User: My target is a PEP-CTERM protein-sorting domain-containing protein from Nostocales, and my binder is a 65-residue minibinder.

Target sequence: MDSEIESQPKNLKTIMLYRKVTWLIPVALTLFSFVTHVKQVNAQTKENIYKFSITYDALAIFGPVFNEEKNILDVAVIGQSIGDAPFGLTNFDSRTYGRFEERGTQIFSTFDADPSVFGIDGNIRGDRYFGGSNELFGRASDSAVIDLVQQTIVGGGIINITGGTGLFKNATGLITFTQSDRLSPTSTEGPLTSRGVAVLNFTIRTPQTVPEPTNTTTLTGLGLAGAGLLLQHRRRFKSY

Starting binder: MEKKSKITLLMEMIGFAILTLQKARGYGPLSPDLRLAITKEAIKAFKKDPTNIEENAEAVARKFA

Modelled complex:
């Protein structure tokens, strides 16, 4: 429920009341916070851990050129689950930067969401896993070998989990994956693509908020100067 | 604007050459030696002329048909 905020400059009575209430409110909050036990400073951090695998039918799209001098391409991968997809993660969308290096009949490629890995400027990109009421976000770092003779691409790597929504709010963790594609039937109309199977192994950690005692820790910073409260960041609230 | 890289065009020329040869041979599998040979020839043709991808790939395939 939102409360309306209204500035109300009024006559003398209002001003006098504000002075009294203003002083009482800060003092009362400080005193109550001081009375609340510092035991809350040691509030426990619990994690829910979810481990599972999902197999996706994946379409990779190569290009356009992002940095011609350094041979960096835009790279997108779009996935749709083949079988079961726990927590509704039936689809994914992945964006990275890719550097490609020809070596005879092979092309060695590296991919990263972070353009600084390649010494270029750009926005950090990311992955999104979705399809139901939950989302998961990540940043991929991976590599592949393209076999020009067989017209195949085989690779894998990691995806660092950076957050989510629904059940995965404030999620962290790691995805490891492998992907095996064939270059799609050749066409000069549209981008070069490959299609195949990606197997993703998820390890997702979500924070679980421990209920605080009724004695709220005094802006614990005042009384306990720097006692590490960075742990239970306000972004990790969990509702029943 | 969808500018293709030279590496993408290389992959396309090789793909077109292999596909063209497969079509000419009834879509049967190509022997490993033949796939390697046409791949090397496509790479060579690309380095000589990285344009006209489909036309050059077809010319490469004709060498093996």
């Amino acid at each position: 429920m939102d409360s309306e905020i209204e500035s109300q400059p009024k006559n003398l009575k209002t001003i006098m009341l504000y002075r009294k209430v203003t002083w009482l409110i800060p003092v009362a909050l400080t005193l109550f916070s001081f009375v609340t036990h510092v035991k809350q400073v040691n509030a426990q951090t619990k994690e829910n851990i979810y481990k599972f695998s999902i197999t996706y039918d994946a379409l990779a799209i190569f290009g356009p050129v992002f940095n011609e001098e350094k041979n960096i391409l835009d790279v997108a991968v779009i996935g749709q689950s083949i079988g079961d997809a726990p927590f509704g993660l039936t689809n994914f969308d992945s964006r990275t930067y890719g550097r490609f290096e020809e070596r005879g009949t092979q092309i060695f490629s590296t991919f990263d969401a972070d353009p600084s890995v390649f010494g270029i400027d750009g926005n950090i990109r990311g992955d999104r896993y979705f399809g139901g009421s939950n989302e998961l976000f990540g940043r991929a770092s991976d590599s592949a070998v393209i076999d020009l003779v067989q017209q195949t691409i085989v690779g894998g790597g990691i995806i660092n989990i950076t957050g989510g929504t629904g059940l995965f709010k404030n999620a962290t963790g790691l995805i490891t994956f492998t992907q095996s594609d064939r270059l799609s039937p050749t066409s000069t109309e549209g981008p070069l693509t490959s299609r195949g199977v990606a197997v993703l192994n998820f390890t997702i950690r979500t924070p679980q908020t421990v209920p605080e005692p009724t004695n709220t820790t005094t802006l614990t910073g005042l009384g306990l100067a720097g006692a590490g409260l960075l742990l239970q960041h306000r972004r990790r609230f969990k509702s029943y | 604007m969808e500018k293709k890289s030279k590496i993408t065009l290389l992959m396309e020329m090789i793909g077109f050459a292999i596909l063209t040869l497969q079509k000419a041979r009834g879509y049967g599998p190509l022997s490993p030696d033949l796939r390697l040979a046409i791949t090397k020839e496509a790479i060579k043709a690309f380095k000589k002329d990285p344009t006209n991808i489909e036309e050059n790939a077809e010319a490469v395939a004709r060498k093996f048909a």

Where does it sit?

Advisor: The site combines the target's strand residues F100, E102, I107, I146 and Q151 with loops around T105, L148 to Q150, and S184 to L192. The binder approaches mainly with its N-terminal loop and first two helices. All structures and binding effects here are computed, not measured.

User: Is binding better after E12H, G15L and R35S, or not?

Advisor: Not. It's predicted to be worse. In helix 1, H12 and L15 make fuller contact with the target, at T186, T188 and L192 and at Q151 respectively. In helix 2, however, S35 loses arginine's hydrogen bond to the target's V149 backbone and hardly reaches that residue, which may outweigh the gains.

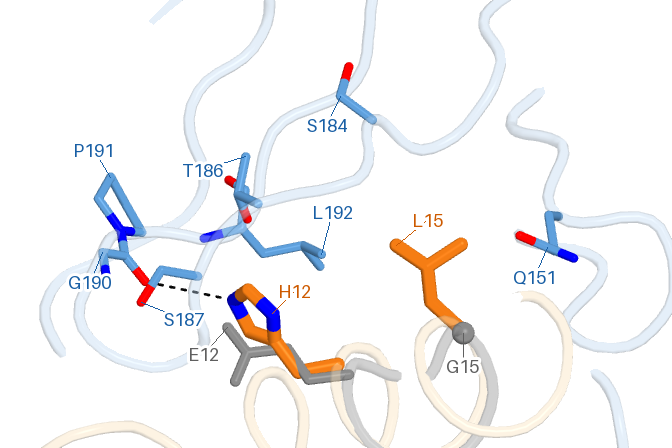
E12H and G15L near target Q151, T186 and L192, with old side chains gray, new ones orange and target residues blue. Dashes in these pictures mark polar contacts in a single prediction; a bond that most other predictions lack is treated as absent in the text.

User: Is the L10V, E54T variant a poorer binder than the working design?

Advisor: Yes, far poorer in the predictions. L10 in helix 1 rests against the target's E102, and E54 in helix 3 against its T188. Both replacements are shorter: V10 loses its contact and T54 only grazes T188. Lost reach is a plausible cause, at either position.

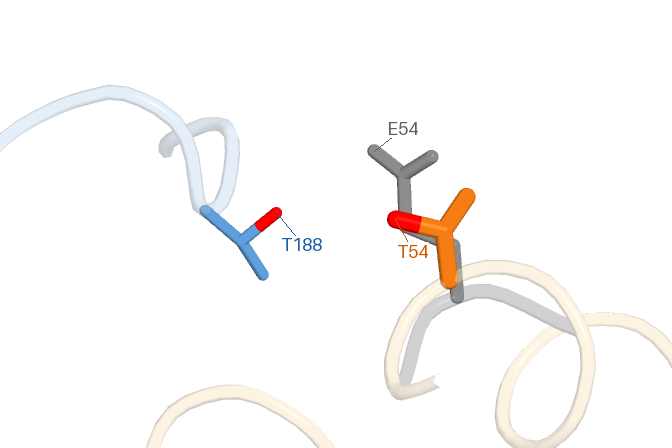
E54T beside target T188.

User: Is it true that G15K with A17V would leave binding unaffected?

Advisor: No, predicted binding would drop. Helix 1 position 17 stays off the target, while K15 only brushes the target's P185 and T186. The binder's K3 and K4 lose hydrogen bonds to the target's V65 and G190 backbones, so the fit may shift unfavorably.

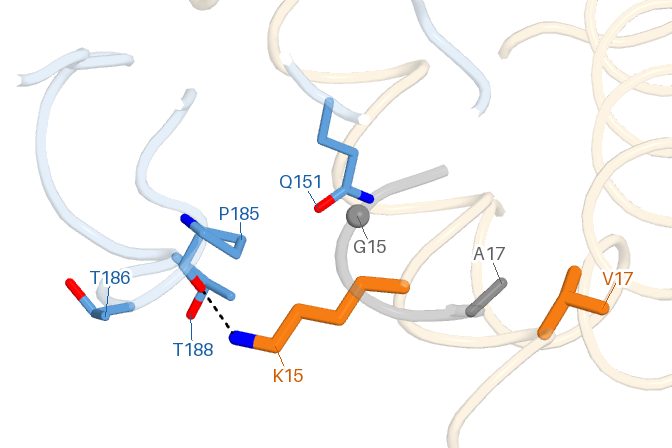
G15K and A17V with target Q151, P185 and T186.

User: Would ordering K3N, K4H and I7Y give me a better binder than I have now?

Advisor: No, a much worse one is expected, and its placement is uncertain. In the working design, the N-terminal K3 forms a salt bridge with target E68, K4 hydrogen-bonds to the T188 and G190 backbones, and I7 lies against target F100 and I107. Losing the lysines or crowding position 7 could each be responsible.

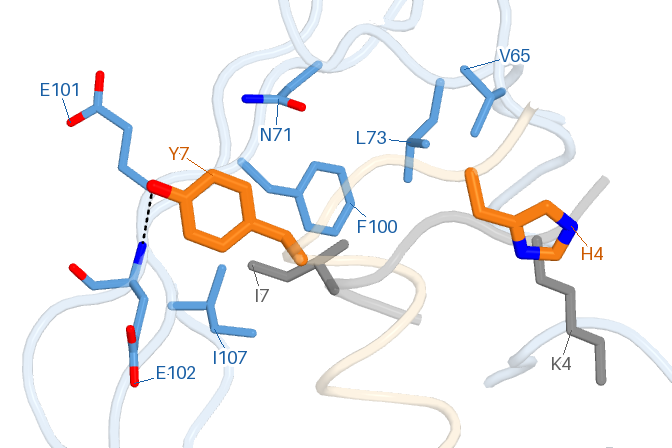
I7Y and K4H with target V65, F100 and I107.

User: Does the K4R, I14V, F16R, T39D variant show enhanced affinity?

Advisor: No, predicted affinity is greatly diminished, with no dependable binding arrangement. Before the changes, K4 bonds to the target's backbone, F16 skims its T186, and I14 and T39 both touch its L148. Aspartate at helix 2 position 39 would put a charge beside the greasy L148 and V149, one possible cause among several.

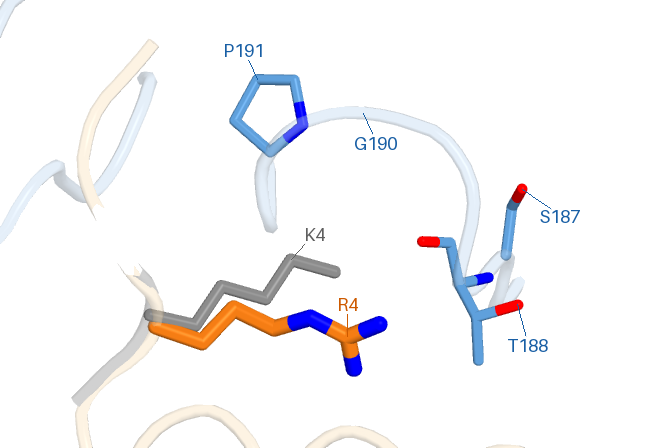
K4R near target T188 and G190, with the variant laid onto the earlier design's pose.

User: True or false: the E12T, G15H, F16H variant binds less tightly than the working design.

Advisor: False; modelled binding is roughly equal. Along helix 1, T12 meets target T188, H15 hydrogen-bonds to Q151 and touches P185, and H16 leaves the interface. The binder's L10, M11 and I18 each lose a contact, perhaps cancelling the gains. The starting design remains the working design.

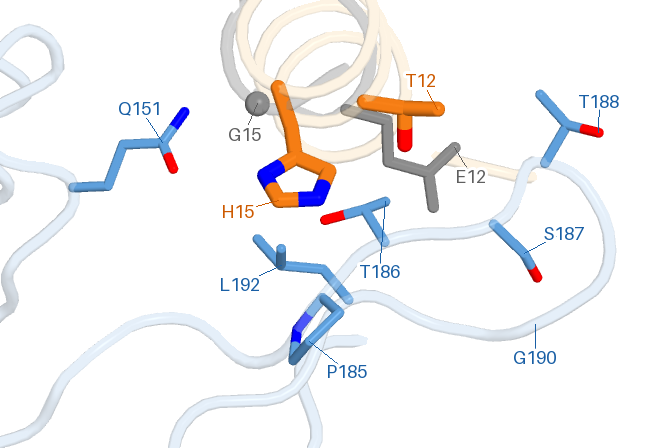
E12T and G15H with target Q151, P185 and T188.

User: Is binding better after I7W and E12H, or not?

Advisor: Not. It's predicted to be far worse. W7 keeps isoleucine's contacts with target F100 and I107 and adds E102, while H12 meets S187 and T188. But the binder's L10 loses E102, M11 loses I107, and K4 loses its bond to G190. The bulky indole may displace its neighbors, though H12 appears in an earlier setback too.

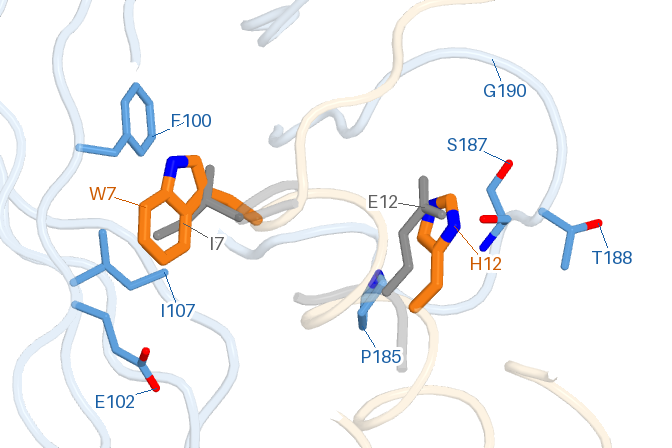
I7W and E12H with target F100, E102, I107 and T188.

User: Is the E2K, K4L, I7F, E12Q variant a poorer binder than the working design?

Advisor: Yes, much poorer as modelled, and it cannot be placed reliably. E2 and E12 have only marginal contacts to lose. L4, though, cannot make lysine's side-chain hydrogen bonds, and F7 again puts an aromatic ring where isoleucine meets the target's F100 and I107. Those two are the likelier suspects.

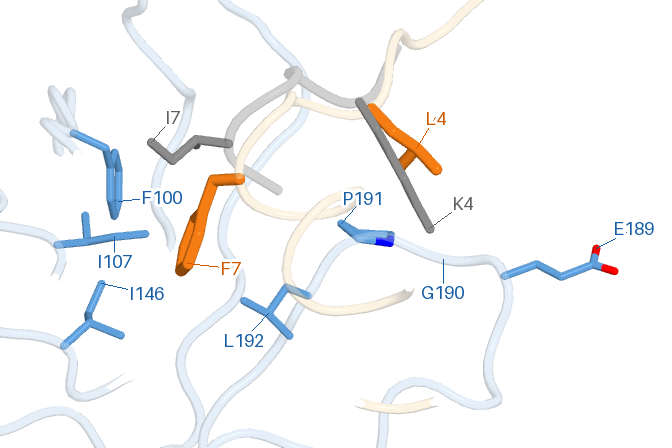
I7F and K4L with target F100, I107 and G190.

User: Is it true that G15N with L19E would leave binding unaffected?

Advisor: No, predicted binding would rise, and this becomes the working design. Where glycine hardly reaches the target's Q151, N15 hydrogen-bonds to it, pairing two amides. E19, further along helix 1, shows no persistent contact here. The binder's T8 gains a bond to the target's L192 backbone, while K3 and K4 each lose one. Neither change can be credited alone.

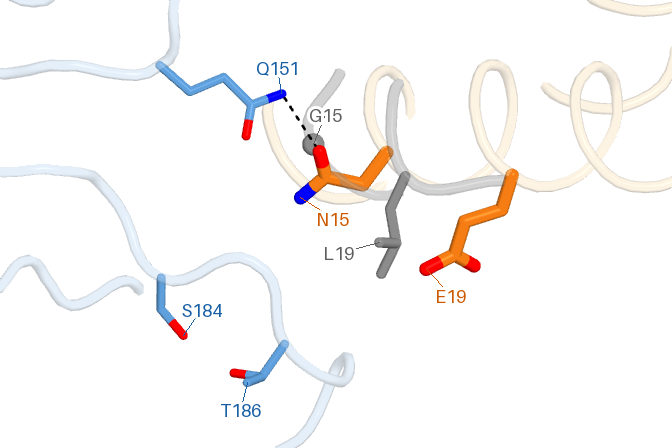
G15N and L19E near target Q151, S184 and T186.

User: Would ordering T8V, I14V, P32Q and R35K on top of that give me a better binder?

Advisor: Yes, a better binder is predicted, and all four carry forward. V8 trades threonine's hydrogen bond for nonpolar contact with target L192, and V14 still reaches L148. In helix 2, Q32 hydrogen-bonds to target Q150, which proline cannot do, while K35 touches V149 without arginine's backbone bond. The binder's K3 and K4 also recover their lost bonds. The gain belongs to the set.

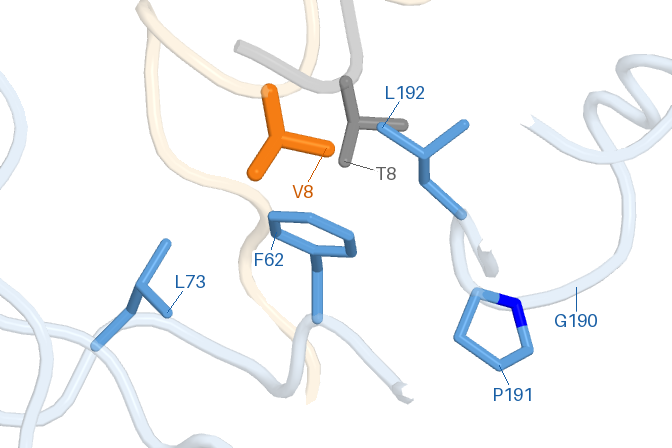
T8V with target F62, L73 and L192.

User: Does the L10M, M13Y variant show enhanced affinity over the working design?

Advisor: No, computed affinity is comparable. M10 preserves leucine's contact with the target's E102, consistent with this position needing more length than valine offers. Position 13, also in helix 1, stays off the target either way. Neither change is kept.

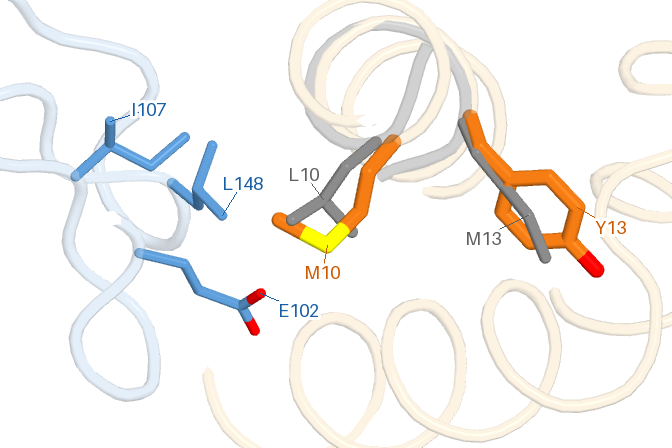
L10M and M13Y with target E102, I107 and L148.

User: True or false: the T20G, G28A variant binds less tightly than the working design.

Advisor: False; predicted binding is about the same, so the working design stands. Neither position 20 in helix 1 nor 28 in the following loop engages the target, before or after. The binder's E12, N15 and E19 lose contacts with the target's S184 to L192 loop, apparently at little cost.

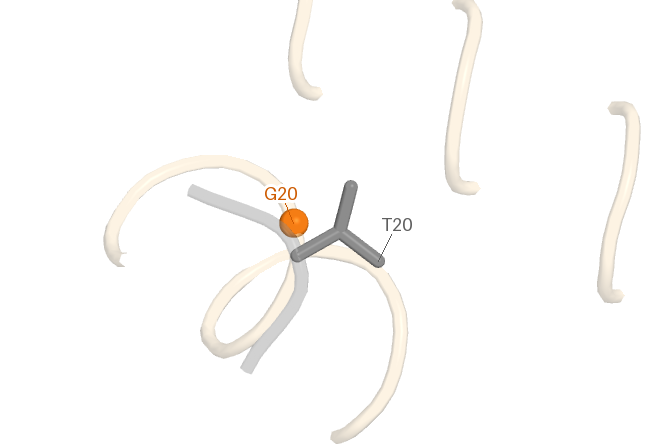
T20G, with no target residue close enough to be drawn.

User: Is binding better after V14I, I18S, K35R and T39V, or not?

Advisor: Not. It's far worse in the predictions. I14 and V39 keep their predecessors' contacts, but the small S18 nearly loses the target's Q151. R35 gains bonds to the V149 and Q150 backbones, yet sits near the target's positively charged R182. The binder's M11 and I43 also lose L148. Repulsion and a looser fit may both contribute.

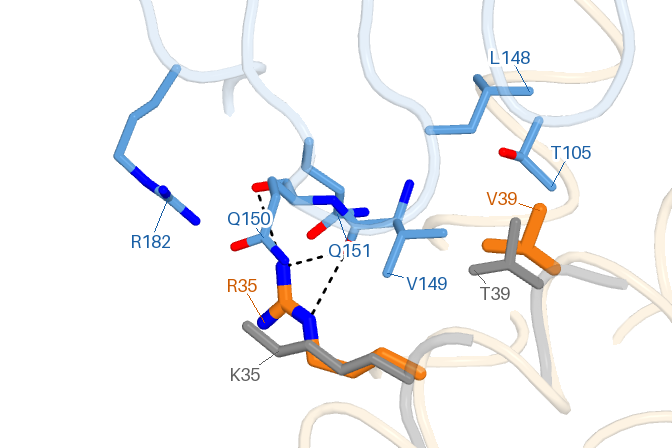
T39V and K35R with target T105, L148, V149 and R182.

User: Is the V14I, N15G, Q32D, N56K variant a poorer binder than the working design?

Advisor: No, it's modelled as equivalent, and isn't kept. I14 still meets target L148, D32 retains the bond to Q150, and position 56 in helix 3 stays clear of the target. G15 gives up the bonds asparagine now makes to target Q151, S184 and T186, suggesting they are dispensable.

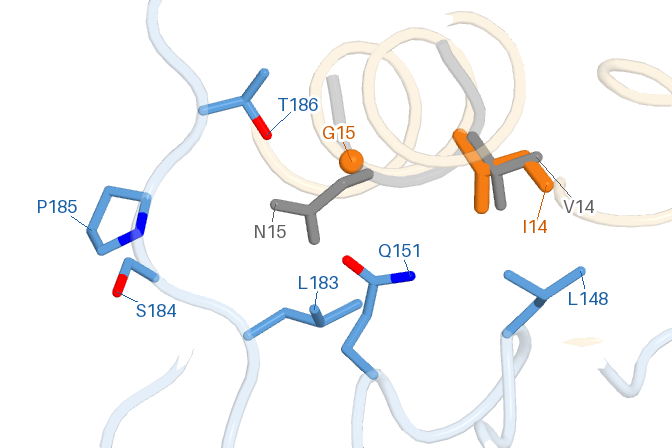
N15G and V14I with target L148, Q151, S184 and T186.

User: Is it true that N15G, I18Q and Y27G would leave binding unaffected?

Advisor: No, predicted binding would rise, making this the working design. G15 again sheds its hydrogen bonds, and loop position 27 stays off the target. Where I18 leans on the target's Q151, Q18 hydrogen-bonds to the backbones of L148 and V149. An amide suits exposed backbone groups, so Q18 is the likeliest contributor, though it isn't tested alone.

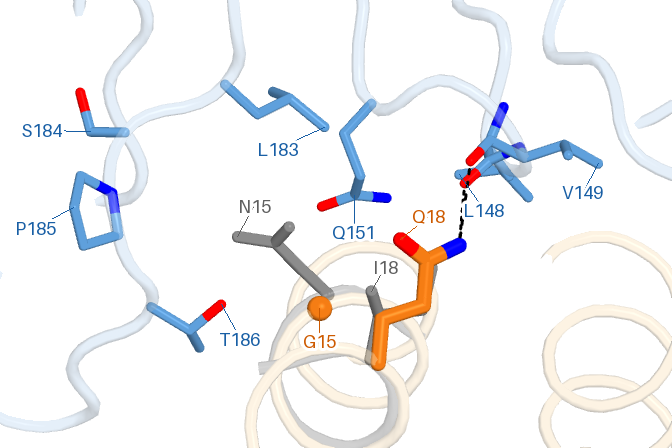
N15G and I18Q with target L148, V149 and Q151.

User: Would ordering Q18L, Q32T and T39Q give me a better binder than I have now?

Advisor: No, a far worse one is expected, with no trustworthy placement on the target. Leucine cannot make Q18's bonds, the shorter T32 may miss target Q150, and Q39 is larger than the threonine nestled against target T105, L148 and V149. Their separate effects are unknown.

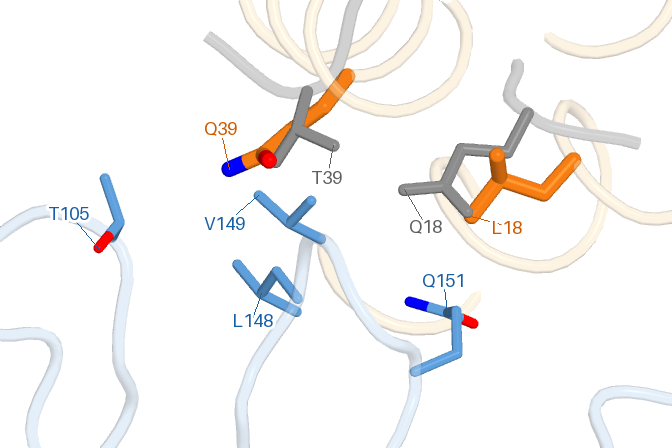
T39Q and Q18L with target T105, L148 and V149.

User: Which design comes out best overall?

Advisor: The one carrying T8V, I14V, I18Q, L19E, Y27G, P32Q and R35K, with position 15 back to glycine. It is predicted to bind far better than the start, with a confidently modelled interface.

Final binder: MEKKSKIVLLMEMVGFAQETLQKARGGGPLSQDLKLAITKEAIKAFKKDPTNIEENAEAVARKFA

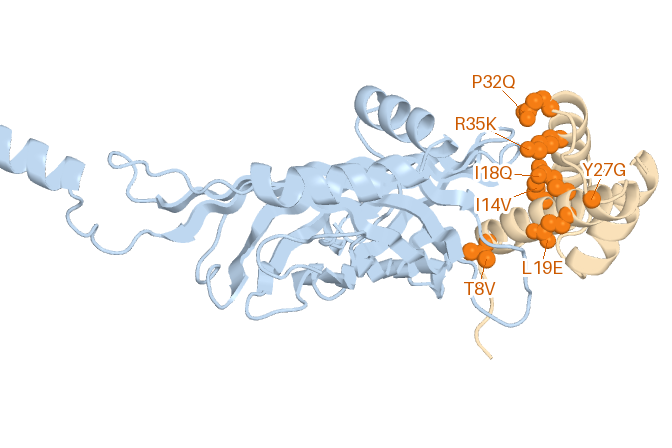
The final complex, target pale blue and binder pale orange, with side chains that differ from the start as orange spheres.

User: So what does this target want from a binder?

Advisor: The predictions favor an aliphatic face on helix 1: I7 against target F100 and I107, V8 against L192, and M11 among I107, I146, L148 and L192. Position 14 takes valine or isoleucine against L148, and position 10 leucine or methionine against E102. From helix 2, L36, T39 and I43 together cover the target's T105, L148 and V149.

Around that core, they favor polar side chains. In the final model, K4 bonds to the target's G190 backbone, Q18 to the L148 and V149 backbones, E19 to T186, and Q32 to Q150, where aspartate also serves. K47 forms a salt bridge with target E102.

They disfavor aromatics at binder position 7, replacing K4 or T39, valine at 10, histidine at 12, leucine or lysine at 15, and serine or leucine at 18. Each of these comes bundled with other changes, so they are cautions rather than proven causes.